# Designing a minibinder for a Nudix hydrolase domain-containing protein

The target is a Nudix hydrolase domain-containing protein from Lactobacillaceae.

Target sequence: MPYQDSYVAKIREKIGHDFTLVMPTVDMIIENAGKLMLVYNRDFDAWAFPGGYVEPELPWVENATREAFEEAGVVIKPEVVKMIGSVSGPYYRAKYPNGDTTQLFTNVFWSNQLESEQAEIDESEIDDKRWATPAEIMQLQLTDSGAAVFEVYQKYQLTKQPQLLTRANRID

Starting binder: MYRPFTDRDGRRMEGYLDFAALVPEGAMRRYLRRKARAAYERLQEKARRGELTPRQRRLMARLAAFLAEE

The predicted pose of the binder on its target:
């Protein structure tokens, strides 16, 4: 979905850029054959999981499957999605190059049952996604949110229990 | 600006229609109809100016069919 059609963009049109928003977000961890799907975030020059701000009229899981499709071209049915954790905290924020700042309240979703993955049809998108093992992900530059979501994944894999992750301190 | 702005409406919207074939009635399908209606209206404006490509003409027909399922 183009940014100008998003709910958060409509909010910014009304209030401007010098006000911190508090927004719910989703991240969708897609696992296939021992690898996880990552997408490149050009605002932060780093890798992240598919995800973004919630949109009106969609519940949690459908926001996650929407982001999987929009960012990675991966189709996942809502019924095979698990919620594996959440991330929040006063320093869990996205700060964009244009000065926008959002404090994030994130639910983290996971699935290993794709229906399909669309082939890339735009050359500018060829390098914007990749499948990577957890070991390979340890070598990548992740966004702050990408690092937090990966921590949720790793702890979930060790415990098989949903993770409540708090980012109470600055990371940088 | 969590999501990049660069996606072309026609190609992404074709993907949404393919996705819609896999989506049962409910919140996601209503969301997709809202997006389809907005795209259809943008293509109608281009059509009034005589500016549709053959691909966009086919997309407009697909959008009309999807919206008629309401």
């Amino acid at each position: 979905m183009p940014y100008q059609d998003s709910y958060v963009a409509k909010i910014r049109e009304k209030i401007g850029h010098d006000f911190t928003l508090v927004m719910p977000t989703v991240d969708m961890i897609i696992e296939n054959a021992g690898k996880l799907m990552l997408v490149y975030n050009r605002d932060f020059d780093a890798w992240a999981f598919p995800g973004g701000y919630v949109e009106p009229e969609l519940p949690w899981v459908e926001n996650a499957t929407r982001e999987a499709f929009e960012e990675a071209g991966v189709v996942i049915k809502p019924e095979v999605v698990k919620m594996i954790g959440s991330v929040s905290g006063p320093y869990y924020r996205a700060k964009y190059p244009n000065g926008d700042t959002t404090q994030l309240f994130t639910n983290v979703f996971w699935s290993n049952q794709l229906e399909s993955e669309q082939a890339e049809i735009d050359e500018s998108e060829i390098d914007d996604k990749r499948w990577a093992t957890p070991a390979e992900i340890m070598q990548l530059q992740l966004t702050d949110s990408g690092a937090a979501v990966f921590e949720v994944y790793q702890k979930y894999q060790l415990t098989k229990q949903p993770q409540l992750l708090t980012r109470a301190n600055r990371i940088d | 600006m969590y999501r990049p702005f660069t996606d072309r409406d026609g190609r992404r919207m074709e993907g949404y229609l393919d996705f819609a074939a896999l989506v049962p009635e409910g919140a996601m399908r209503r969301y997709l109809r809202r997006k389809a209606r907005a795209a259809y209206e943008r293509l109608q404006e281009k059509a009034r100016r005589g500016e549709l490509t053959p691909r966009q003409r086919r997309l407009m027909a697909r959008l009309a069919a999807f919206l008629a399922e309401e």

All structures and binding outcomes here are computed predictions, not measurements.

## Design 1

Problem: The starting binder is the first parent sequence. Its Y2 contacts target Y53, F5 grazes target Y3, and F19 rests on target F69 and V75. Its Y31 lies against target E55, L58 and R66 and hydrogen-bonds to E70. Does the Y2Q, F5M, F19L, Y31R variant weaken or strengthen predicted association?

Solution: Weakens it. No reliable pose emerges, possibly because three aromatic side chains disappear together.

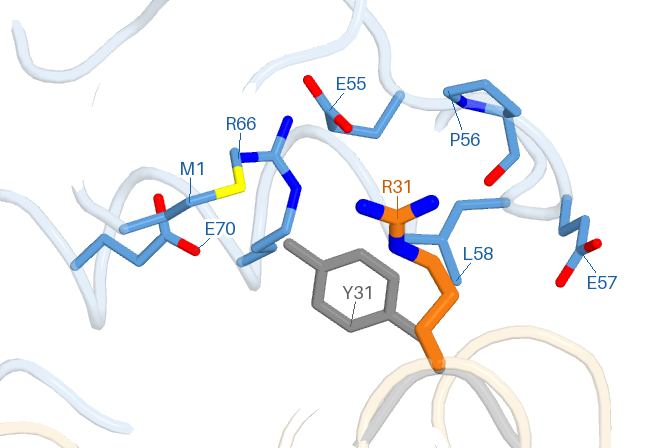
Y31R on the parent's pose near target E55, L58, R66 and E70, with the old side chain gray, the new orange and target residues blue. These views use one predicted model apiece and draw its polar contacts as dashes; the discussion ignores those that don't recur across predictions.

## Design 2

Problem: Binder L22 grazes target V75, while Y31 bonds to target E70. How would predicted binding shift with L22M and Y31D?

Solution: It would likely weaken greatly. The binder cannot be placed confidently. Aspartate lacks the ring and may repel target E55 and E70.

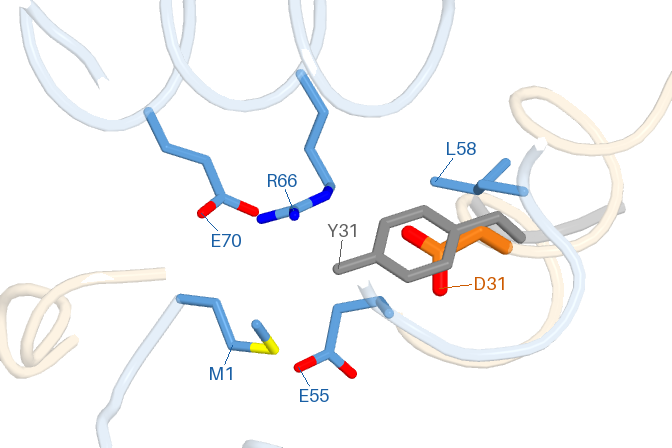
Y31D on the parent's pose near target E55, R66 and E70.

## Design 3

Problem: Binder R11 grazes target I121 and D122, and L22 grazes target V75. Binder Y16 contacts target F69 and hydrogen-bonds to E70 and the M1 backbone. Suppose R11L, Y16F and L22Q were present. Would we predict a poorer binder?

Solution: No, about as good as before, and the parent sequence stays. The pose shifts and all three new residues make only faint contact. The hydrogen bonds of binder Y16 seem dispensable here.

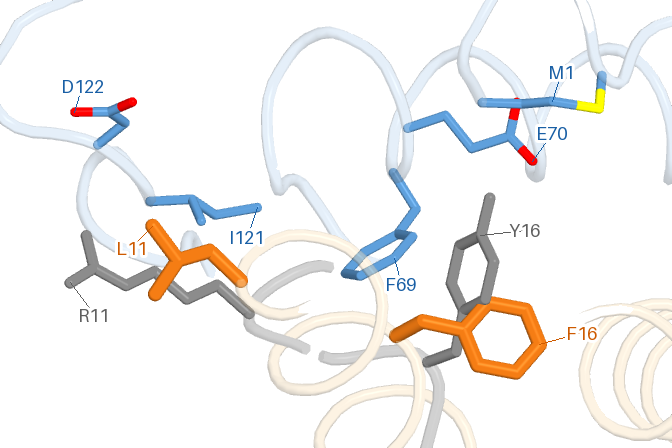
Y16F and R11L near target F69, E70 and I121.

## Design 4

Problem: Binder G15 grazes target F69, D18 grazes target Q118, V23 has no steady contact, and Y31 bonds to target E70. Do G15Q, D18I, V23I and Y31W cost any predicted binding?

Solution: No, the design gains binding and becomes the parent sequence. In a shifted pose, binder W31 spans target M1, E55, E57, L58 and R66 and hydrogen-bonds to the P56 backbone. Binder Q15 settles on target F69, while both isoleucines touch lightly. Broader packing may explain the shared gain.

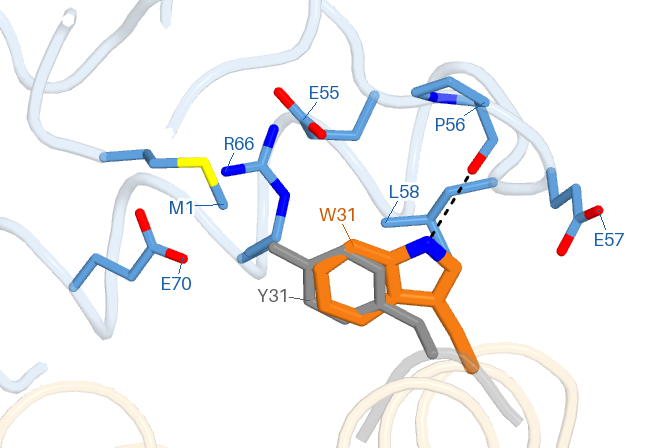
Y31W near target E55, P56, L58 and R66.

## Design 5

Problem: Binder Q15 contacts target F69, Y16 bonds to target E70, I18 grazes target F69 and Q118, and A27 meets target P59 and E62. Does the Q15M, Y16W, I18L, A27G variant weaken or strengthen predicted association?

Solution: Weakens it. Binder M15 moves to target Q118 and I121, W16 covers target F69 and E70, and F19 leaves target F69 and V75. Displacing that hydrophobic contact may hurt, and glycine may loosen the second helix.

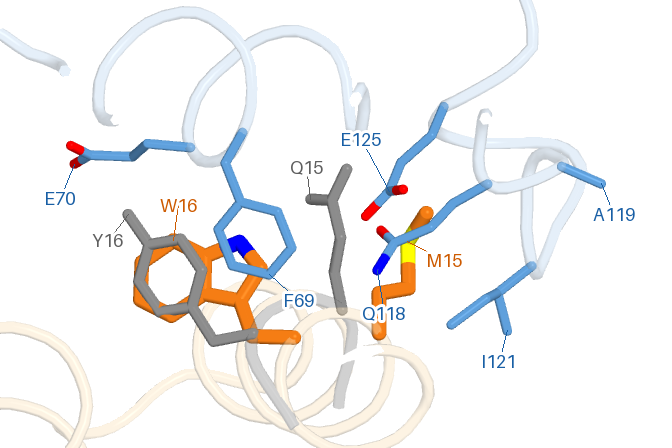
Q15M and Y16W near target F69, E70 and Q118, with the parent overlaid on the new pose.

## Design 6

Problem: Binder R12 contacts target D5, I18 grazes target F69 and Q118, and R34 forms a salt bridge with target E57. How would predicted binding shift with R12Q, I18R and R34Y?

Solution: It would likely weaken. Binder Q12 and R18 make only glancing contact, and Y34 hydrogen-bonds to target K10. That bond may not repay the lost charge pair.

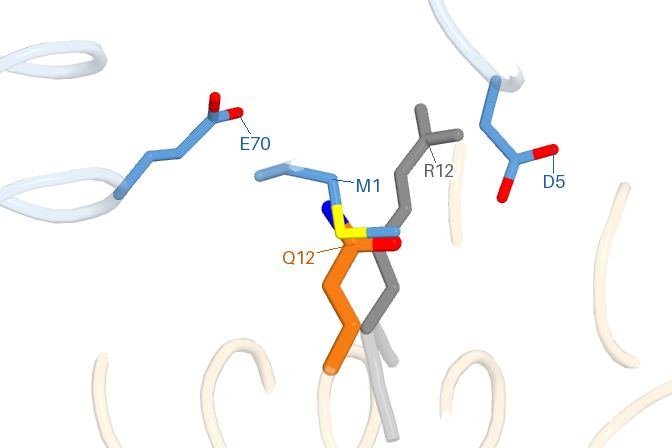
R12Q near target M1, D5 and E70.

## Design 7

Problem: Binder M1 has no steady contact. Binder F19 contacts target R66, F69 and V75, while M28 and W31 share target L58 and R66. Suppose M1H, F19H, M28Q and W31S were present. Would we predict a poorer binder?

Solution: Yes, a far poorer one, without a dependable pose. Making three packing residues polar probably strips away much of the interface.

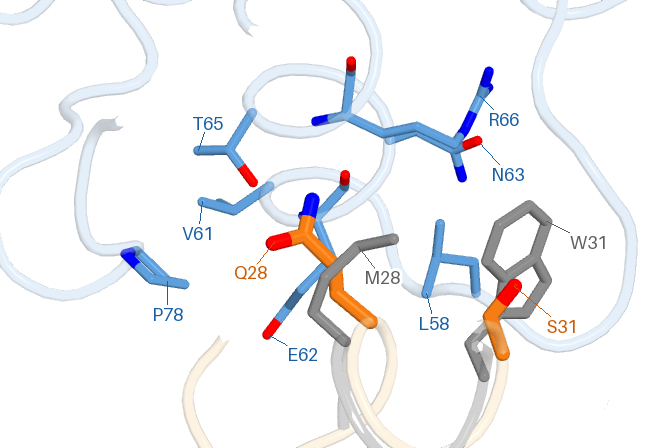
M28Q and W31S on the parent's pose near target L58, E62 and R66.

## Design 8

Problem: Binder R8 pairs with target E125, D9 sits near the like-charged target D5, and W31 bonds to the target's P56 backbone. Do R8N, D9N and W31Q cost any predicted binding?

Solution: Yes, much is lost, and the pose is uncertain. Losing the indole ring and a salt bridge probably outweighs any relief of repulsion.

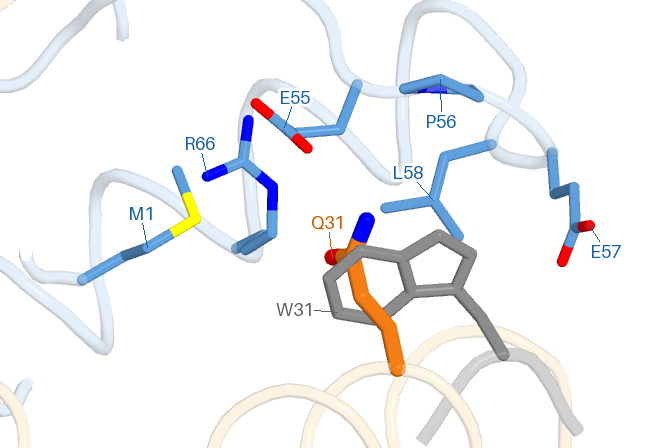
W31Q near target P56, L58 and R66.

## Design 9

Problem: Binder R3 and R8 form salt bridges with target D5 and E125, respectively. Binder R11 grazes target D122, and Y16 bonds to target E70. Does the R3L, R8K, R11K, Y16L variant weaken or strengthen predicted association?

Solution: Weakens it. Binder L3 meets target E13, K8 reaches target M1 and Y3, K11 has no steady partner, and L16 touches target E70 without bonding. The new contacts apparently cannot replace the old polar ones.

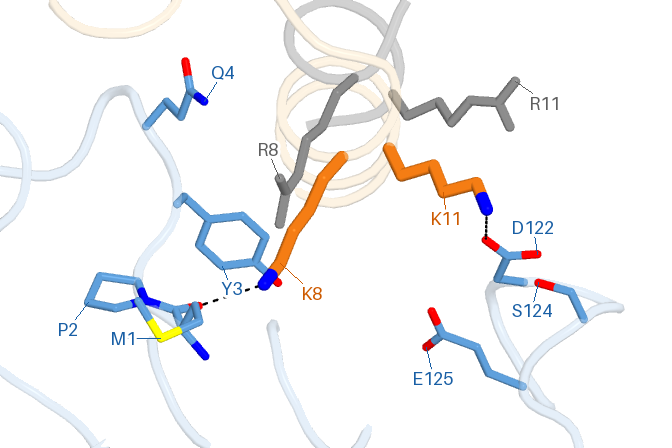
R8K and R11K near target M1, Y3, D122 and E125.

## Design 10

Problem: Binder F19 contacts target R66, F69 and V75, and M28 contacts target L58, E62 and R66. How would predicted binding shift with F19L and M28L?

Solution: It would probably strengthen, and this becomes the parent sequence. Both leucines lose target R66 and keep the other partners, so contacts alone do not explain the gain. F19L also appeared in Design 1, whose loss may therefore stem from its other mutations.

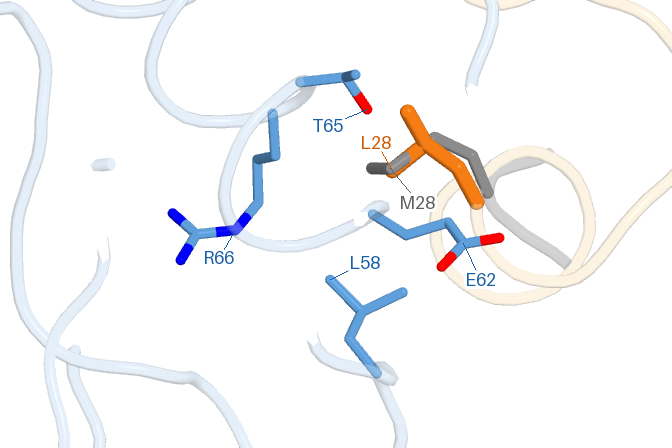
M28L near target L58, E62 and R66.

## Design 11

Problem: Binder D9 lies near target D5, L22 rests on target V75, and K35 grazes target M1. Suppose D9S, L22Y and K35Q were present. Would we predict a poorer binder?

Solution: Yes, a far poorer one. The pose shifts, with binder S9 on target P2 and Y22 bonding to target Q118. Binder Q15 loses target F69, L19 loses target V75, and W31 loses its bond to target P56. These losses plausibly outweigh the additions.

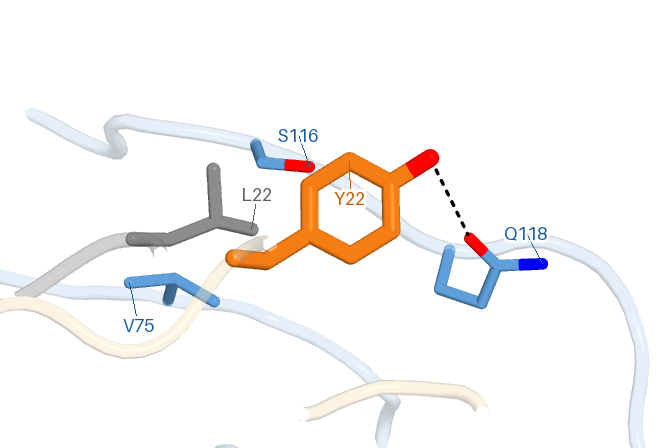
L22Y near target V75, S116 and Q118.

## Design 12

Problem: Binder Q15 contacts target F69, L28 contacts target L58 and E62, and R34 pairs with target E57. Do Q15G, L28Q and R34E cost any predicted binding?

Solution: Yes, a great deal, and no trustworthy pose remains. Reduced packing and repulsion between binder E34 and target E57 are plausible causes.

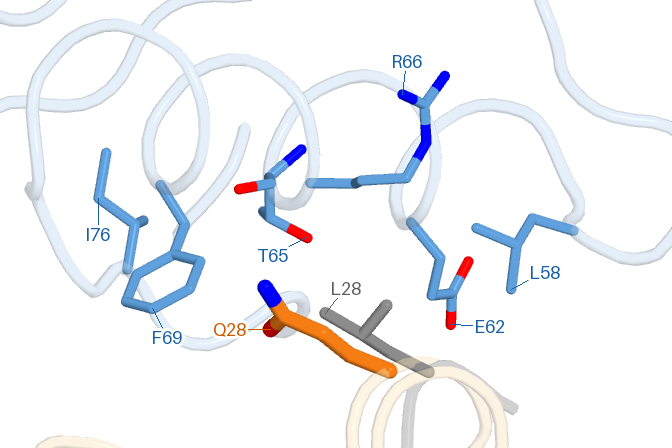
L28Q near target L58, E62 and R66.

## Design 13

Problem: Binder R12 contacts target P2 and pairs with D5, L22 rests on target V75, and R29 has no steady contact. Does the R12W, L22Y, R29H variant weaken or strengthen predicted association?

Solution: Strengthens it, giving a new parent sequence. Binder W12 nestles among target M1, P2, E70, E123 and S124, hydrogen-bonding to the E123 backbone. Binder Y22 keeps target V75 and bonds to S116, while binder H29 stays free. Both larger rings may contribute, although L22Y also appeared in Design 11, so context seems to matter.

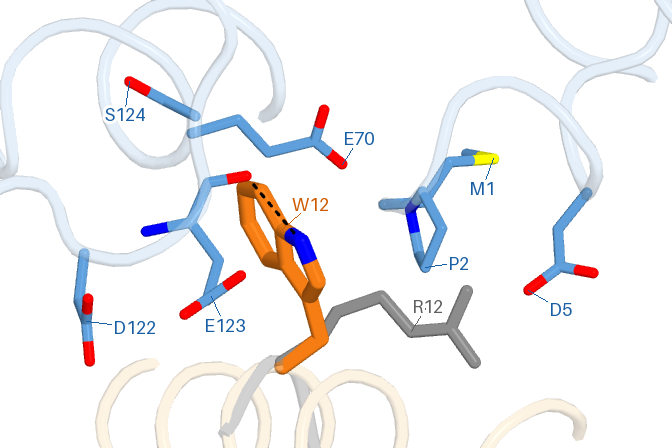
R12W near target M1, P2, E70 and E123.

## Design 14

Problem: Binder R3 and R8 form salt bridges with target D5 and E123, respectively, and L28 contacts target L58 and E62. How would predicted binding shift with R3M, R8Y and L28V?

Solution: It would likely weaken sharply. No pose is convincing, perhaps because two charge pairs vanish and valine is shorter and less suited to a helix.

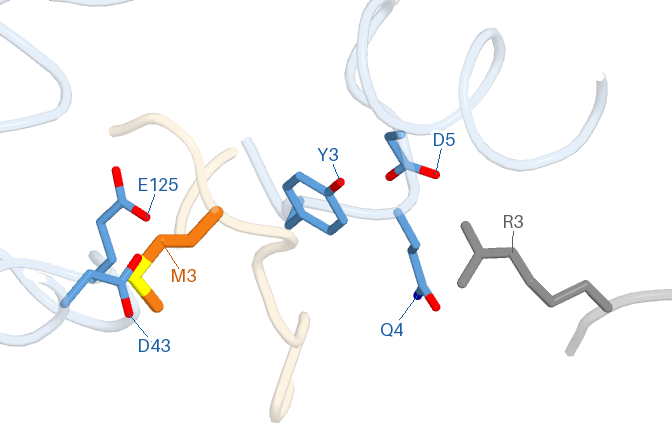
R3M on the parent's pose near target Q4 and D5.

## Design 15

Problem: Binder W12 and W31 both pack broadly, bonding to the backbones of target E123 and P56, respectively. Suppose W12R and W31F were present. Would we predict a poorer binder?

Solution: Yes, a far poorer one. Binder R12 keeps only target P2. Binder F31 keeps target M1, L58 and R66 but loses E55 and the P56 bond. Tryptophan's breadth and hydrogen-bond donor probably matter, though the two mutations' effects cannot be separated.

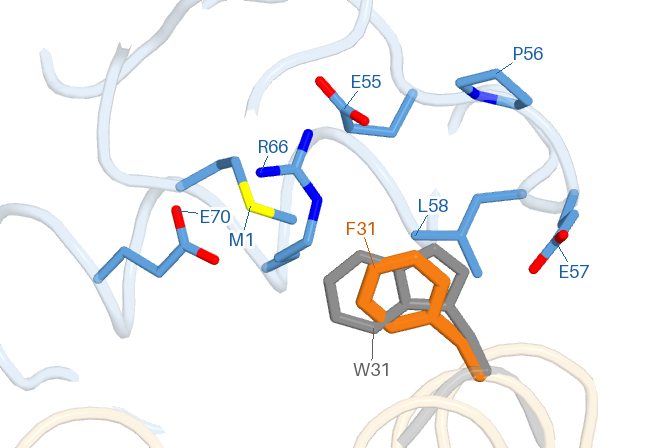
W31F near target E55, P56, L58 and R66.

## What the predictions favor

Design 13 is best overall, with far better predicted binding than the start and a confidently modelled interface. It carries R12W, G15Q, D18I, F19L, L22Y, V23I, M28L, R29H and Y31W.

Final binder: MYRPFTDRDGRWMEQYLILAAYIPEGALHRWLRRKARAAYERLQEKARRGELTPRQRRLMARLAAFLAEE

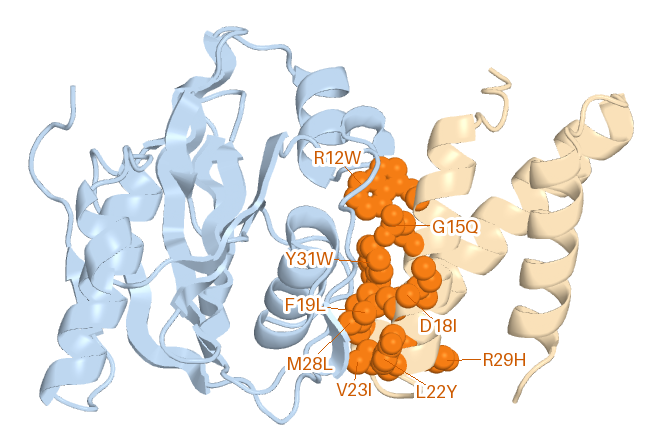
The final complex, with the target pale blue, the binder pale orange and mutated side chains as orange spheres.

Because mutations came in groups, individual preferences are inferred. The predictions favor tryptophans at binder positions 12 and 31, each combining broad packing with a hydrogen bond to target backbone. Between them, they favor leucine at 19 against target F69 and V75, and at 28 against target L58 and E62. Binder Q15, Y16 and Y22 add support at target F69, E70 and S116, respectively. Arginines at binder 3, 8 and 34 complement target D5, E123 and E57.

The predictions disfavor small or charged replacements at binder 31, glutamine or valine at 28, removal of those salt bridges, and combinations that pull binder position 19 away from target V75.